A histidine in a loop of phosphoglycerate mutase marks the site where a 63-residue helical minibinder places the end of its chain. Every structure and binding verdict here comes from computation, with no experiment behind it.

Target sequence: MNKLFLITHPDVVIDPKQAIDEWVLSEKGIDRAKALMNESFWNNISVIYSSTESKAKTVAEMAAHKFGIPIFEKKCLVEIDRSSTGFMPFDEFMIVVNDFFKNPDKSCKGWETARAAMNRVSECTEQIMQKHPGENIALVGHGAAFALLLSYIKGVEPTFDLCQDGVGFVSEIDWDKREIISMWEKY

Starting binder: MEDIKKILEKYIRKLPPDMYKRFRKRLEEMSEEDLEEIRKVYEAFGNNEEVAAAIFIIRLFFI

Predicted structure:
Amino acid sequence: MNKLFLITHPDVVIDPKQAIDEWVLSEKGIDRAKALMNESFWNNISVIYSSTESKAKTVAEMAAHKFGIPIFEKKCLVEIDRSSTGFMPFDEFMIVVNDFFKNPDKSCKGWETARAAMNRVSECTEQIMQKHPGENIALVGHGAAFALLLSYIKGVEPTFDLCQDGVGFVSEIDWDKREIISMWEKY
Amino acid sequence: MEDIKKILEKYIRKLPPDMYKRFRKRLEEMSEEDLEEIRKVYEAFGNNEEVAAAIFIIRLFFI
């Protein structure tokens, strides 16, 4: 069986003085990550690949340490790049979010497009899984990036409907069949 | 002090029904600790409701 587990980071400390990609897990996020380490699926994971962002890396490192699983960092697993904008007022922000999904091939305000992000994460995932035939792999990353990967697997256009409903979730894919076994199981 | 939960509800109510329903559920599930984190952003940006509401969405879906 060649299974893929998509794991999103849990709760973070909101720090207005730092770039969002530098935000770290909150006390609640750490507690949830500890609870995640009790899940039995870890017993079958051969390798962990992590986003380079701290909030994902912390989760991946905890699992690697506890279970003795090899870990690798991949910049191609980071969240969608929206660094071209700072914090925006709510109404403007939601217009850009809506445009991101409705016009996936064209950037709004300099954001990485939904298509570019989907291609980045799916190509990254394809290359990873090609290295590990017959093995179970965990990727630790981010909600929007993995929602786009799920769109790729389902063969559908980017859509907000596939986004996780919060933070701290696990999705399980049968990679041989390219079938979603479960999507966004909260931990 | 402003009631952060009421502020966030005001903003998400502007969204299409499907999005409103999803975000309202998340808002109802927020702990006091979660609400306090949003309140800190609100205050750090000069009692900025629009930034606080944007951060509520960002912390759920785009981080």

Each variant carries mutations in the binder and is compared with the template, the best design so far.

Q: The binder's Phe45, in helix 3, rests against the target's Pro16 and Phe87. What does F45H do?

A: Predicted affinity is lower. Histidine keeps Pro16 but loses Phe87, suggesting that a smaller, more polar ring suits this nonpolar patch less well. The starting design remains the template.

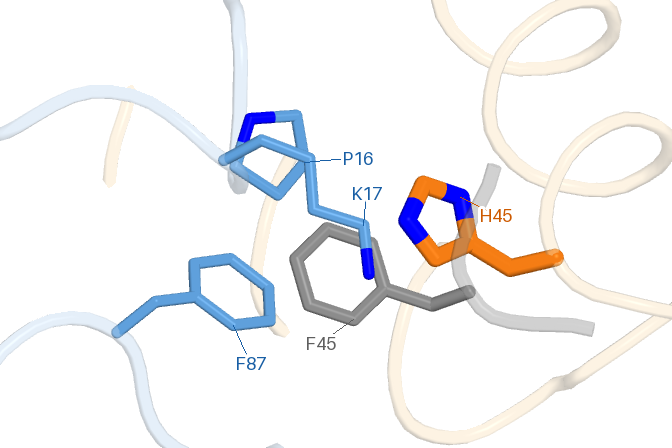
F45H, with the old side chain in gray, the new one in orange, and the target's Pro16, Lys17 and Phe87 in blue. Throughout, dashed lines are the polar contacts of just the one model drawn; a bond that most other predictions lack is treated as absent in the text.

Q: Arg59, in binder helix 4, touches the target's Ile14. How does R59T fare?

A: It ranks better and becomes the template. Threonine still reaches Ile14, while the backbone of binder Ile63 gains a hydrogen bond to target Glu79 and that of binder Phe62 loses one to target Arg82. A short side chain may let the binder's tail settle differently.

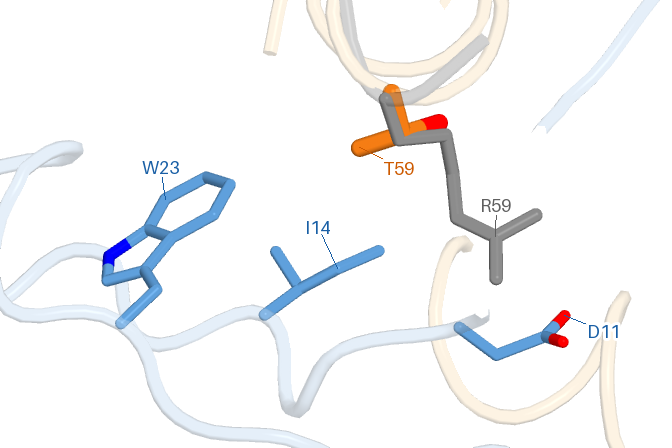
R59T beside the target's Asp11, Ile14 and Trp23.

Q: Next door, binder Leu60 lies against the target's Gly166, their backbones hydrogen-bonded. What follows from L60T?

A: Computed binding goes up, and the mutation is carried forward. Threonine preserves the backbone bond and now contacts target Asp165. A small polar group plausibly suits this acidic stretch of loop better than leucine does.

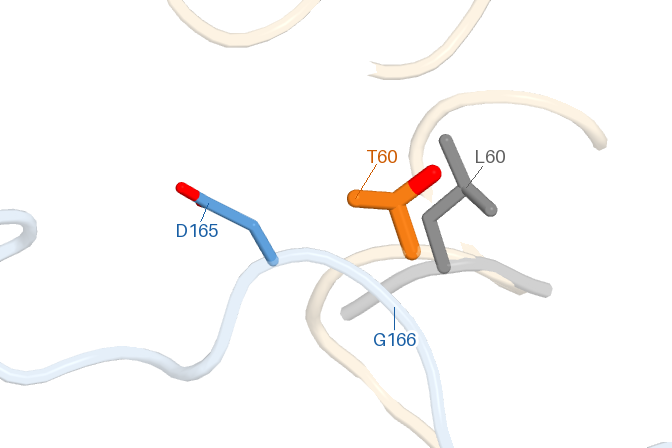
L60T with the target's Asp165 and Gly166.

Q: In the binder's tail, Phe62 sits among the target's Ile80, Arg82, Val97, Phe100, Phe101 and Ala144. What about F62M?

A: Predicted affinity is about the same, so the template stands. Methionine retains Ile80, Arg82 and Phe100, and its backbone hydrogen-bonds to Arg82. That bond may offset the nonpolar contact given up with the ring.

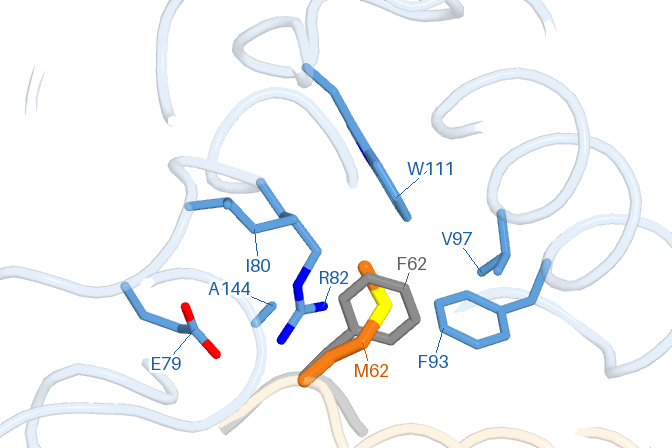
F62M amid target residues including Ile80, Arg82, Val97 and Ala144.

Q: Ile58, in binder helix 4, meets the target's Ile20, Arg82 and Phe93. What happens with I58L?

A: The variant ranks about level and is not kept. Leucine has the same target neighbours, so the position of the side chain's branch seems to matter little here.

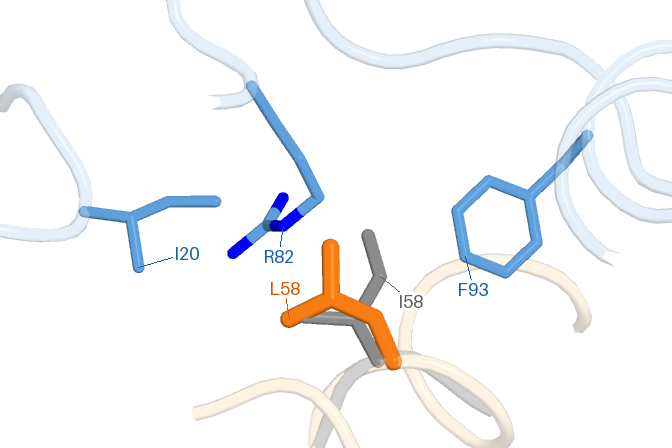
I58L near the target's Ile20, Arg82 and Phe93.

Q: One residue earlier, binder Ile57 leans on the target's Phe90, Phe93 and Met94. How does I57L compare?

A: Computed binding goes down. Leucine touches the same partners, but binder Glu37 loses its hold on target Ile14, including a hydrogen bond. Perhaps the altered shape shifts how the binder sits; the local contacts alone do not explain it.

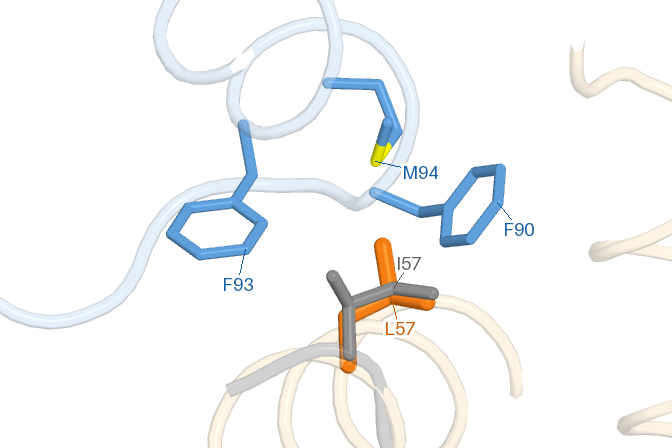
I57L against the target's Phe90, Phe93 and Met94.

Q: The binder ends in Ile63, which contacts the target's His9, Val12, Ile20, Trp23 and Lys55 and hydrogen-bonds through its backbone to His9, Glu79 and Gly143. What does I63Q bring?

A: By the model, this variant is less likely to bind. Its backbone bonds to the target's His9, Glu79 and His142, but of the packing partners only His9 remains. A polar amide is probably a poor match for the pocket's hydrophobic wall.

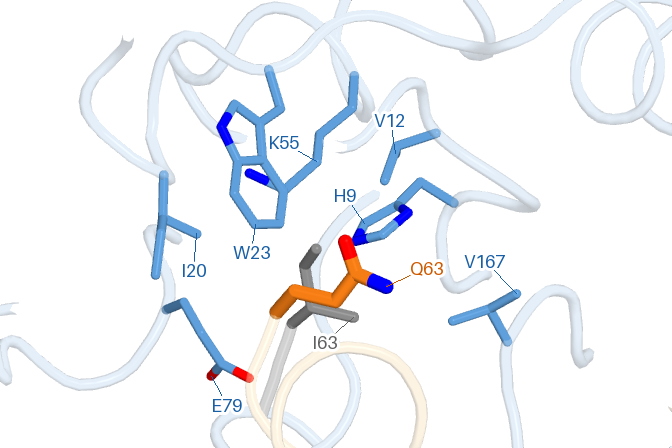
I63Q among target residues including His9, Val12, Ile20 and Trp23.

Q: What if I63V shortens the isoleucine in that same pocket?

A: Predicted affinity is lower. Valine reaches the target's His9, Trp23 and Lys55 but misses Val12 and Ile20, and the backbone bonds to Glu79 and Gly143 give way to one with His142. Being nonpolar is apparently not enough without the reach.

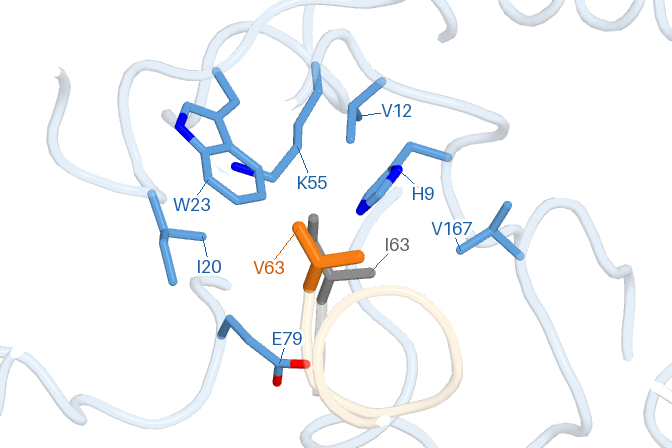
I63V with the target's His9, Ile20, Trp23 and Lys55.

Q: Back at binder Phe45, which in this template touches target Phe87, what comes of F45W?

A: It ranks worse. Tryptophan contacts the target's Pro16 as well as Phe87, yet binder Glu37 parts from target Ile14. The bulkier ring may displace helix 3; taken with the histidine result, this suggests phenylalanine best balances size and polarity.

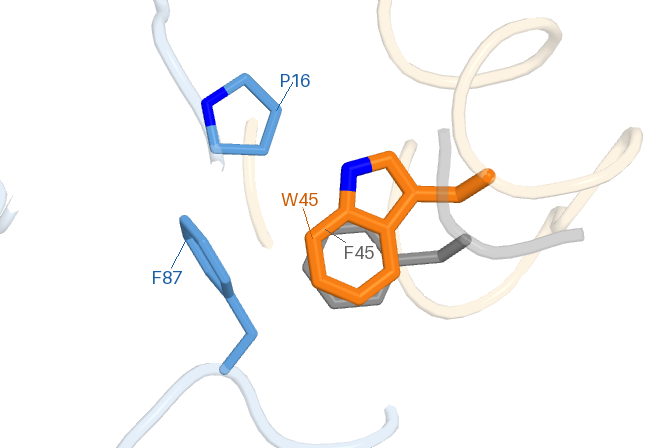
F45W beside the target's Pro16 and Phe87.

Q: I63H puts an imidazole where the binder's isoleucine meets the target's His9, Ile20 and Trp23. What is the effect?

A: Computed binding goes down. Histidine keeps most of the pocket contacts and makes backbone bonds to the target's His9, Lys55 and His142, but loses Ile20 and the bonds to Glu79 and Gly143. A flat, polar ring may seat the terminus less well.

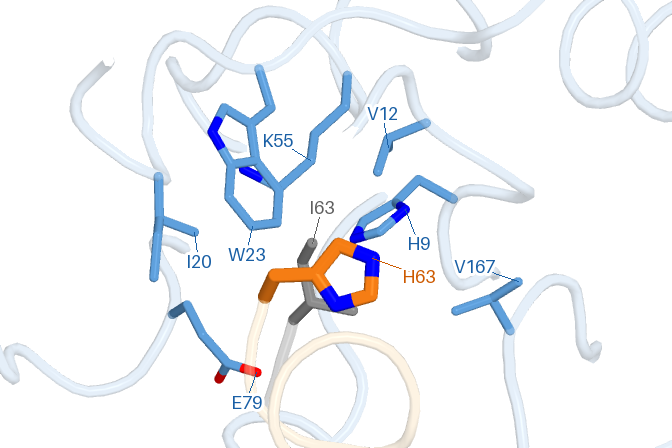
I63H near the target's His9, Val12, Trp23 and Lys55.

Q: Binder Ile55, within helix 4, lies against the target's Ile14 and Phe87. Where does I55P rank?

A: Far worse than the template. Proline still touches both, though binder Glu37 and Ala44 lose the target's Ile14 and Pro16, respectively. Proline lacks the amide hydrogen that a helix needs, so distortion of helix 4 is the likely cost.

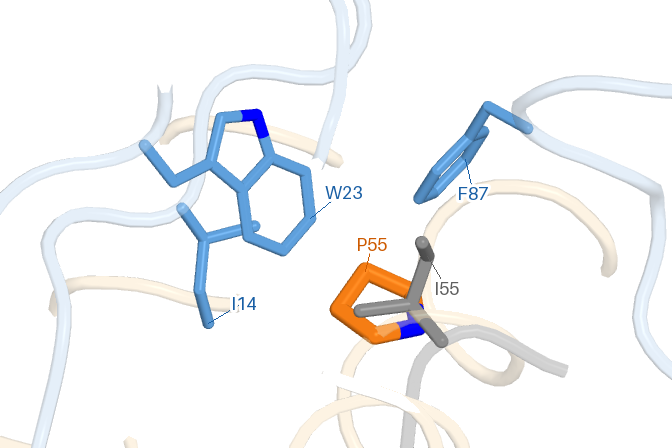
I55P with the target's Ile14, Trp23 and Phe87.

Q: Binder Ile58 touches the target's Ile20, Arg82 and Phe93, while binder Phe62 occupies the pocket around target Ile80 and Phe100. What do I58G and F62M do together?

A: Predicted affinity is higher, and both mutations enter the template. Glycine only grazes Arg82 and Phe93. Methionine contacts the target's Ile80, Arg82, Phe100, Trp111 and Ala144, with a backbone bond to Arg82, and binder Thr59 now meets target Trp23. F62M alone made no clear difference, so removing the side chain at 58 may give methionine room to settle. Without a variant carrying only I58G, we cannot tell whether the gain needs both.

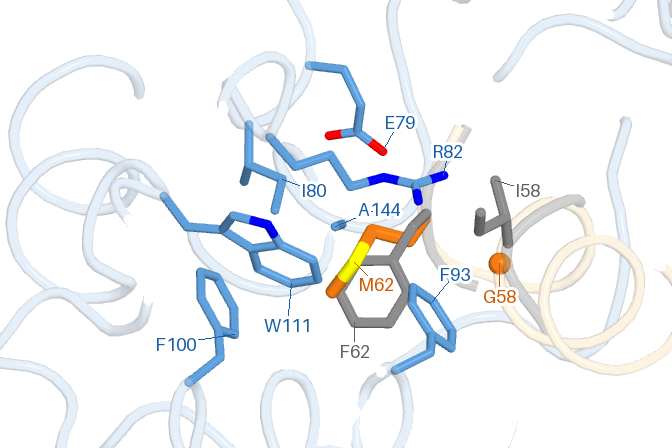
I58G and F62M among target residues including Ile80, Arg82, Phe93 and Trp111.

Q: In binder helix 2, Met19 touches the target's Met94 and Phe160, and Arg26 touches the target's Gly166. How does M19F with R26G fare?

A: The model finds it less likely to bind. Phenylalanine keeps Phe160 but not Met94, and glycine makes no lasting contact. Either loss could be responsible, as could glycine loosening the helix.

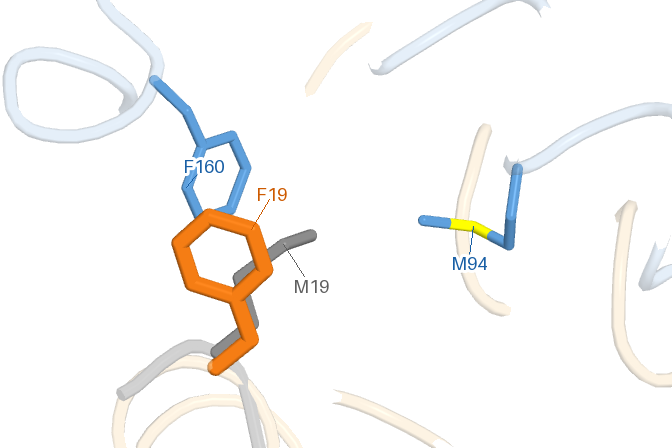
M19F beside the target's Met94 and Phe160.

Q: Binder Ile63 now nestles against the target's His9, Ile20, Trp23 and Lys55. What does I63F do?

A: The variant ranks worse. Its backbone bonds survive, but the ring trades the target's Ile20 and Trp23 for Val12 and Val167. Every replacement tried here loses Ile20, which suggests that isoleucine's shape particularly suits that side of the pocket.

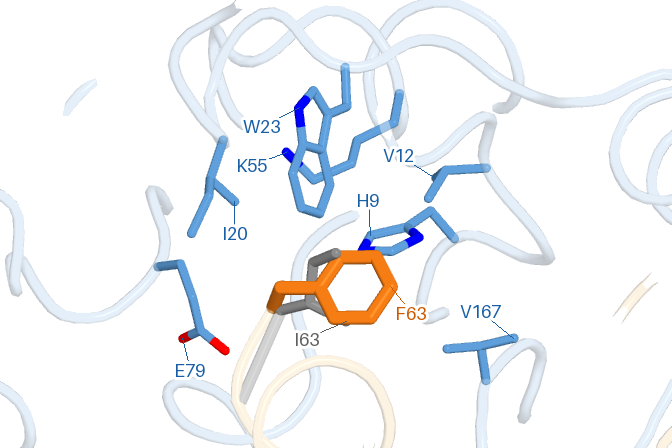
I63F with the target's His9, Val12, Ile20, Trp23 and Val167.

Q: Glu50, early in binder helix 4, touches the target's Pro89 and shares a backbone hydrogen bond with its Phe90. What results from E50I?

A: Predicted affinity is far lower. Isoleucine maintains both interactions, so the local contacts do not explain the drop, although distant binder Ile63 loses the target's Ile20 and Trp23. Glutamate often stabilizes the start of a helix and may do so here.

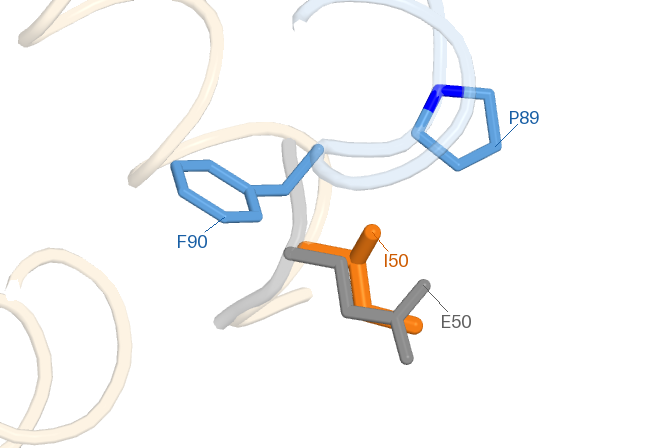
E50I next to the target's Pro89 and Phe90.

The best design overall carries I58G, R59T, L60T and F62M. It ranks far better than the start, and its interface is predicted with confidence.

Final binder: MEDIKKILEKYIRKLPPDMYKRFRKRLEEMSEEDLEEIRKVYEAFGNNEEVAAAIFIGTTFMI

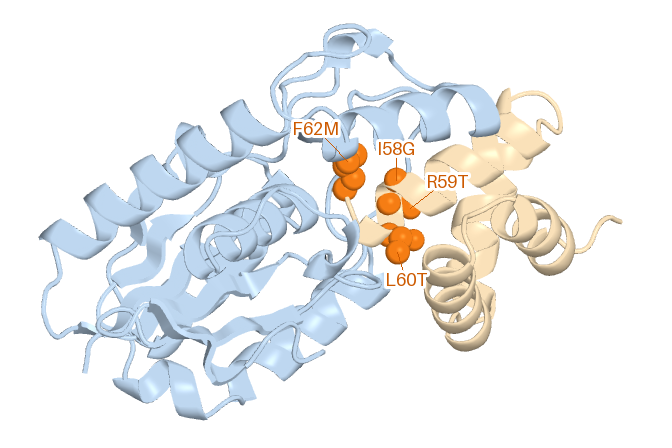
The final complex, with the target in pale blue, the binder in pale orange, and side chains that differ from the start as orange spheres.

The predictions favor a binder anchored by helix 4 and its tail. Binder Ile63 fills the pocket at the target's His9, Ile20 and Trp23, while backbone hydrogen bonds from binder positions 60 to 63 pin the chain in place. Hydrophobic binder residues Phe45, Ile55 and Ile57 cover the target's Ile14, Phe87, Phe90 and Phe93, and binder Met19, Arg22 and Phe61 gather around target Phe160.

On the binder, the model prefers small, polar threonines at 59 and 60, glycine at 58 paired with flexible methionine at 62, and glutamate at 50. It argues against proline within helix 4, isoleucine at 50, replacing Met19 and Arg26 together, and changing the size, shape or polarity of the side chains at 45, 57 and 63.